# Substitutions in a minibinder against an anti-anti-sigma factor

The target was an anti-anti-sigma factor from Pseudonocardiaceae.

Target sequence: MSKVADPHEDPTTIDPRPVPATDVLNLRGAGDLTDTHAAKEIVAPAYAADPATALVLDLTTVTYLTMEAVIPFVTLARRCAARGTSLRVLASEPVRRKLTSLGLHSAFALKQPRAES

Starting minibinder: NDAAREEAYLEWLKRFFRPELLRFRARMRRDARIANDPEDRANFREFKRFYRRLRRRLQEARGGGGEEEEELEDDD

All structures and outcomes below come from computed predictions of the interface, not from measurements.

## Helix 1 and the central loop

The substitution W12F, in binder helix 1, left predicted binding about the same. Trp12 had rested against target Val74 and Arg78, whereas the smaller Phe12 reached only Arg78. The full indole ring therefore seemed dispensable, and the starting design remained the parent, the best design so far and the basis for the next mutant.

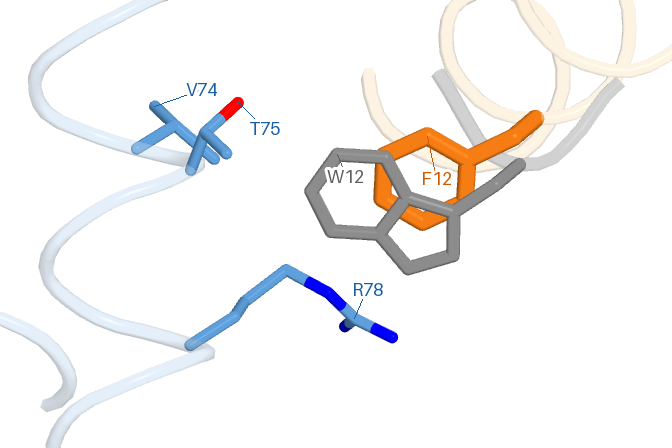
W12F beside target Val74, Thr75 and Arg78, with the old side chain in gray, the new one in orange and target residues in blue. Each close-up shows one of several predicted models, with close polar atoms joined by dashes; the text follows the consensus of the predictions, so the two can differ.

The loop mutant D37W was far inferior by the score and was discarded. Binder Asp37 had made no persistent contact with the target, and with tryptophan there the complex could not be modelled reliably. The bulky indole may have been hard to accommodate, but the contacts did not reveal a cause.

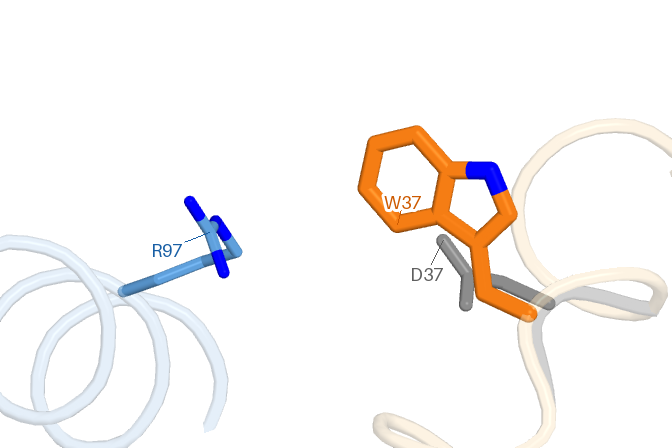
D37W in the binder loop, shown with target Arg97.

## The target-facing sides of helices 1 and 3

In helix 3, F50L was predicted to impair binding severely. Binder Phe50 had lain against target Met67 and Ile71, while the leucine mutant had no dependable placement on the target. Because leucine is also hydrophobic, the result suggested that the size or flat shape of the ring mattered, and Phe50 was retained.

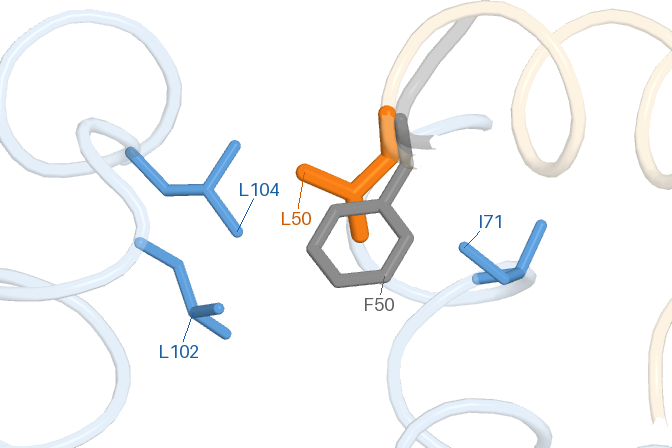
F50L with target Ile71, Leu102 and Leu104, the old binder superimposed on the new pose.

The helix 1 mutant F16Q scored as inferior to the parent and was dropped. Binder Phe16 had covered target Val74 and Leu104, but Gln16 left both and only grazed Arg78. A flexible polar amide was probably a poor replacement for a ring on this aliphatic surface.

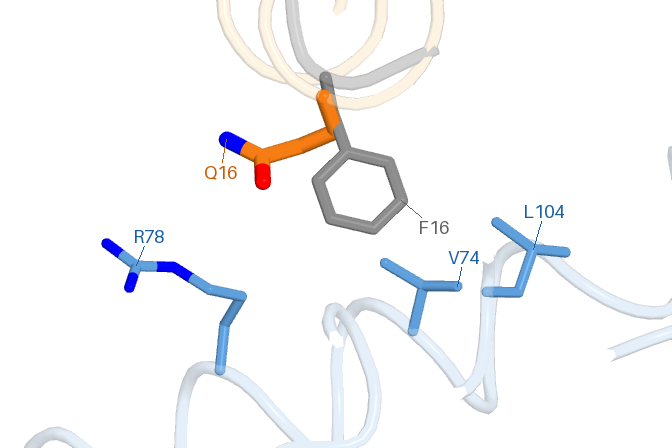
F16Q among target Val74, Arg78 and Leu104.

Farther along helix 1, R27N made no appreciable difference to the score and was not adopted. Binder Arg27 had donated a hydrogen bond to the backbone of target Ser101, and the shorter Asn27 formed no lasting contact. That bond apparently contributed little, as is common where water can satisfy the same groups.

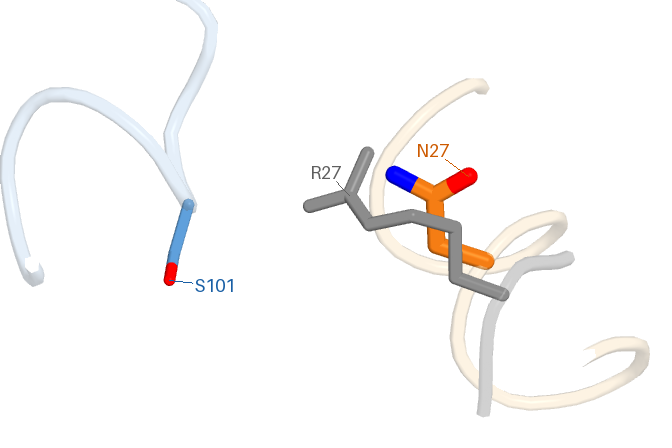
R27N, shown with target Ser101.

F50Y, in helix 3, was predicted to impair binding. Binder Tyr50 preserved the packing against target Met67 and Ile71 and also touched Glu68, while binder Phe17 gained contact with target Ile71. The added contacts did not account for the decline, although partial burial of the hydroxyl may have carried a cost. Tyrosine fared less badly than leucine had, consistent with a preference for a nonpolar aromatic ring, and the parent kept phenylalanine.

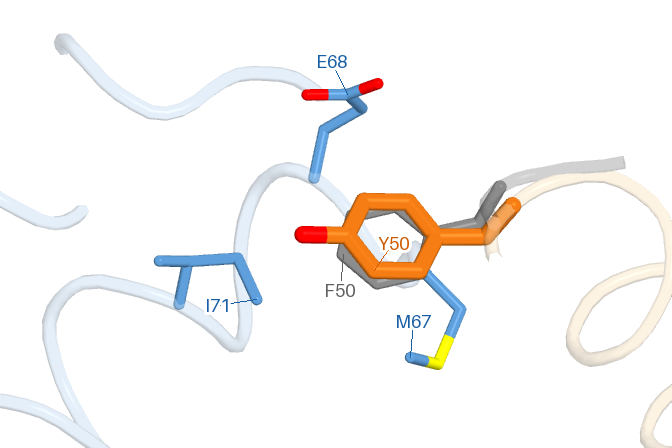
F50Y next to target Met67, Glu68 and Ile71.

One helical turn away, F47L also proved inferior by the score and was set aside. Binder Phe47 had spanned target Met67 and Leu102, whereas Leu47 touched only Leu102, and binder Glu20 lost its own contact with that target leucine. The ring probably filled the space between these target segments more completely than a branched side chain could.

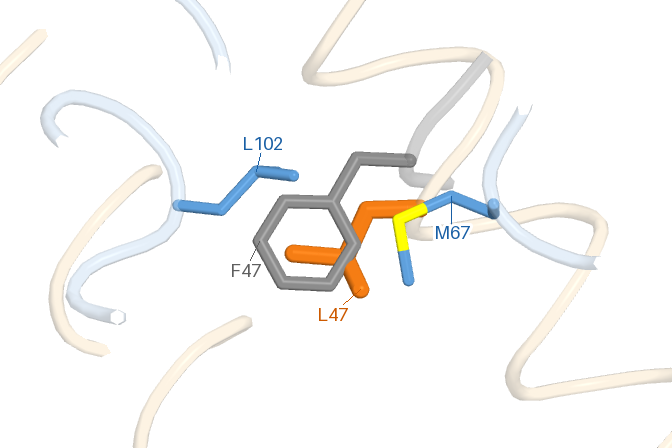
F47L with target Met67 and Leu102.

## The target surface from Arg97 to Ala107

The loop substitution D37Y was predicted to improve binding. Where binder Asp37 had lacked a stable partner, Tyr37 lay against target Arg97, whose long side chain and flat guanidinium group offer a suitable surface for an aromatic ring. Given the result with tryptophan, aromatic character alone was evidently insufficient, and the smaller ring or the hydroxyl of tyrosine may have suited the site better. This mutant became the parent.

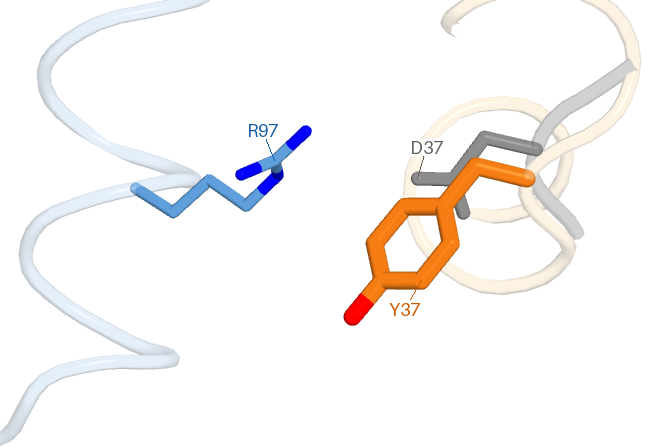
D37Y in the binder loop, shown with target Arg97.

Adding E20Y in helix 1 gave a mutant far superior by the score. Binder Glu20 had contacted target Leu102 and Gly103, while Tyr20 lay across Gly103, Leu104 and Ala107. Glycine and alanine leave room for a ring to approach closely, and replacing a carboxylate beside these nonpolar residues plausibly reduced the cost of shedding water.

Other contacts shifted too. New packing appeared between binder Tyr9 and target Thr75, binder Phe17 and target Val70, and binder Phe24 and target Leu102. Meanwhile, target Arg97 lost its contact with binder Tyr37 and a salt bridge with binder Asp40. The gain may thus have reflected better seating of helix 1 as well as the local fit. The design carrying both D37Y and E20Y became the parent.

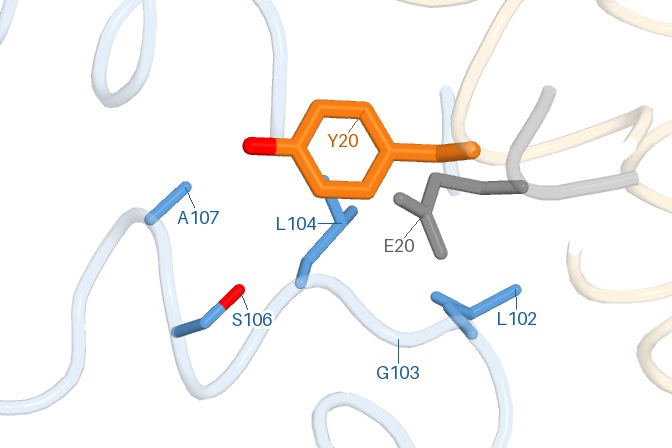
E20Y alongside target Leu102, Gly103, Leu104, Ser106 and Ala107.

## The acidic tail and the outer turns of helix 1

E71D, in the binder's C-terminal tail, was neutral by the score and was not carried forward. Neither Glu71 nor Asp71 engaged the target consistently, so shortening the side chain while preserving its charge presumably went unnoticed at the interface.

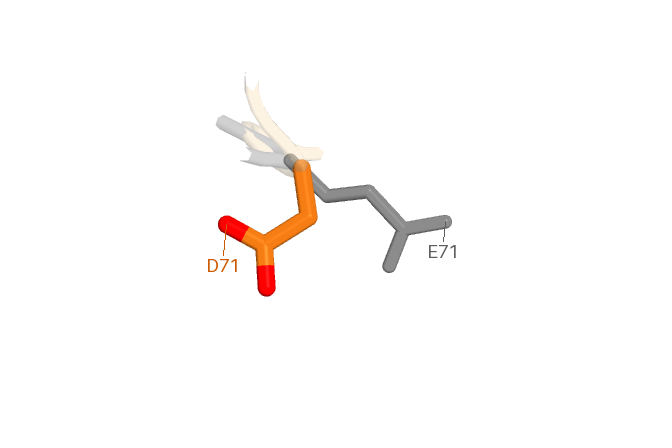
E71D, with no target residue near enough to be drawn.

Predicted binding was essentially unchanged by R30N, late in helix 1. Binder Arg30 had no regular partner on the target, and Asn30 found none. The positive charge appeared unimportant here, and the parent stayed as it was.

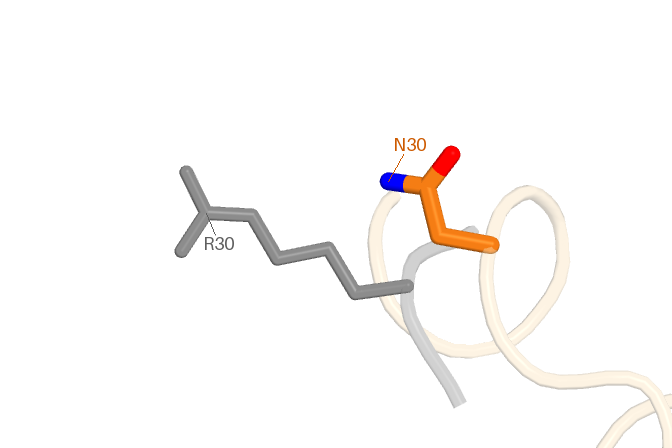
R30N, with no target residue within drawing range.

The helix 1 mutant F24S scored about level with the parent and did not replace it. Binder Phe24 had leaned on target Ser101 and Leu102, whereas Ser24 formed a hydrogen bond to the Leu102 backbone. Elsewhere, binder Glu39 lost its salt bridge to target Arg97, and binder Asp40 lost its hydrogen bond to target Ser101. Either the new bond offset these losses or the lost contacts had been worth little; this mutant could not distinguish the two.

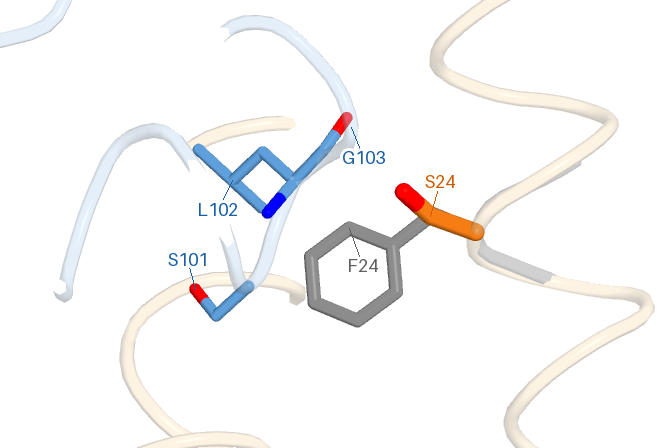
F24S near target Ser101, Leu102 and Gly103.

Near the start of helix 1, the charge reversal E6R had no clear effect on predicted binding and was not kept. Neither binder Glu6 nor Arg6 held a contact with the target, which probably explained why either charge was tolerated.

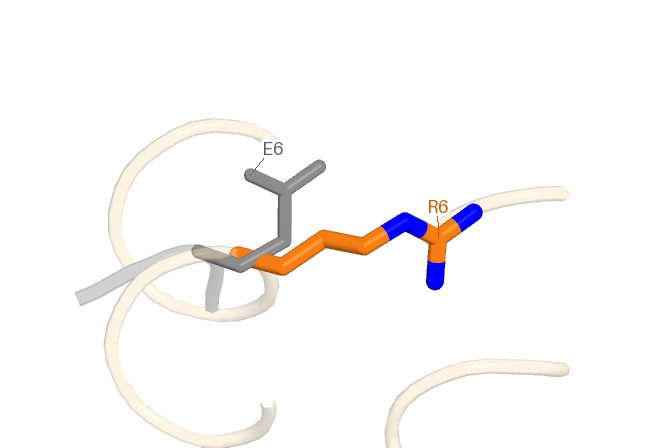
E6R, with no target residue close enough to appear.

## The target helix from Met67 to Thr75

L13Q, in binder helix 1, was comparable to the parent by the score. Gln13 rested on target Ile71 as Leu13 had, perhaps through its methylene groups. Binder Phe17 also gained contact with Ile71, while binder Glu46 came close to the like charge of target Glu68. These favorable and unfavorable shifts may have cancelled, and the parent retained Leu13.

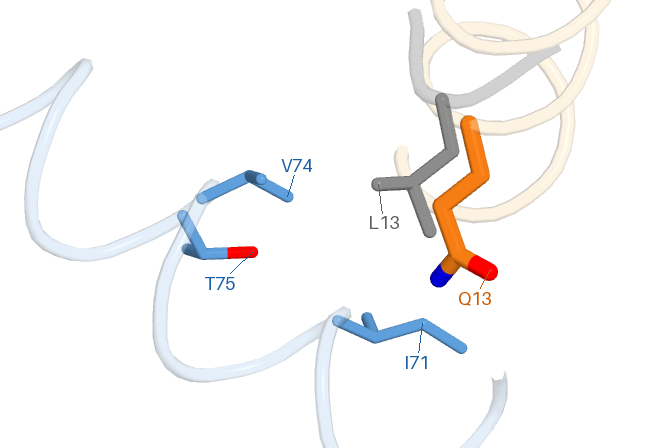
L13Q beside target Ile71, Val74 and Thr75.

The helix 3 substitution F47V was predicted to impair binding greatly and was rejected. Like Phe47, binder Val47 touched target Met67 and Leu102, but contacts changed along helix 1. Binder Tyr9 lost both its hydrogen bond and its packing with target Thr75, and binder Trp12 lost target Val74, although binder Phe17 gained target Ile71. The binder may have shifted to bring the short valine against the target, at the expense of helix 1. Valine is also a poor helix former, but the earlier decline with leucine, in a different parent, suggested that loss of the ring was part of the problem.

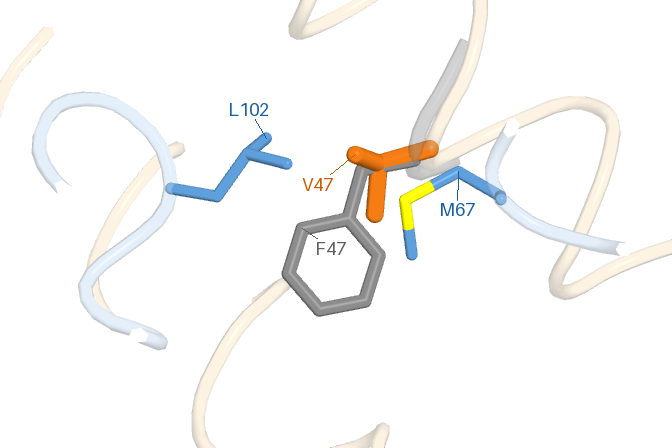
F47V with target Met67 and Leu102.

With Y9M in helix 1, the design was far inferior by the score, and the parent was retained. Binder Tyr9 had both packed against and hydrogen-bonded to target Thr75, while the methionine mutant yielded no trustworthy bound arrangement. Methionine lacks both the ring and the hydroxyl, so either loss could have been responsible.

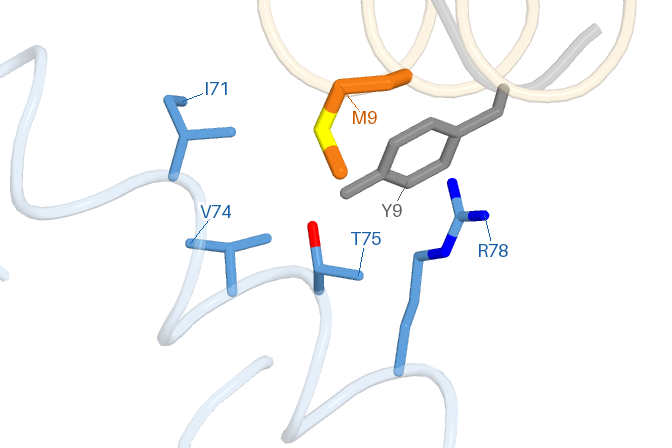
Y9M with target Ile71, Val74, Thr75 and Arg78, the old binder superimposed on the new pose.

## The interface as a whole

The best design carried D37Y and E20Y. It was far superior to the starting design by the score, and its interface was predicted with confidence.

Final sequence: NDAAREEAYLEWLKRFFRPYLLRFRARMRRDARIANYPEDRANFREFKRFYRRLRRRLQEARGGGGEEEEELEDDD

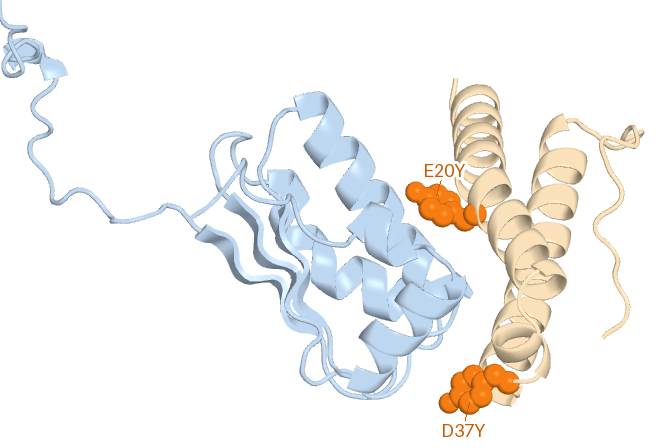
The final complex, with the target in pale blue, the binder in pale orange and the side chains changed by E20Y and D37Y as orange spheres.

The predictions favored a binder that laid aromatic rings over the target's hydrophobic surface. On helix 3, this meant Phe47 between target Met67 and Leu102, and Phe50 against target Met67 and Ile71. On helix 1, it meant Tyr9 at target Thr75, Phe16 on target Val74 and Leu104, and Tyr20 over target Gly103, Leu104 and Ala107. Binder Phe17 sat within the same patch but was never substituted. Tyrosine was also favored over aspartate at binder position 37, although its contact with target Arg97 disappeared after E20Y and its value was not retested.

Individual substitutions at binder positions 6, 12, 13, 24, 27, 30 and 71 were tolerated without predicted gain. Salt bridges joined binder Glu39, Glu46 and Arg53 to target Arg97, Lys98 and Glu68, respectively, but no mutant isolated their contribution. The choices to avoid, according to the predictions, were aliphatic side chains at binder positions 47 and 50, tyrosine at 50, glutamine at 16, methionine at 9 and tryptophan at 37.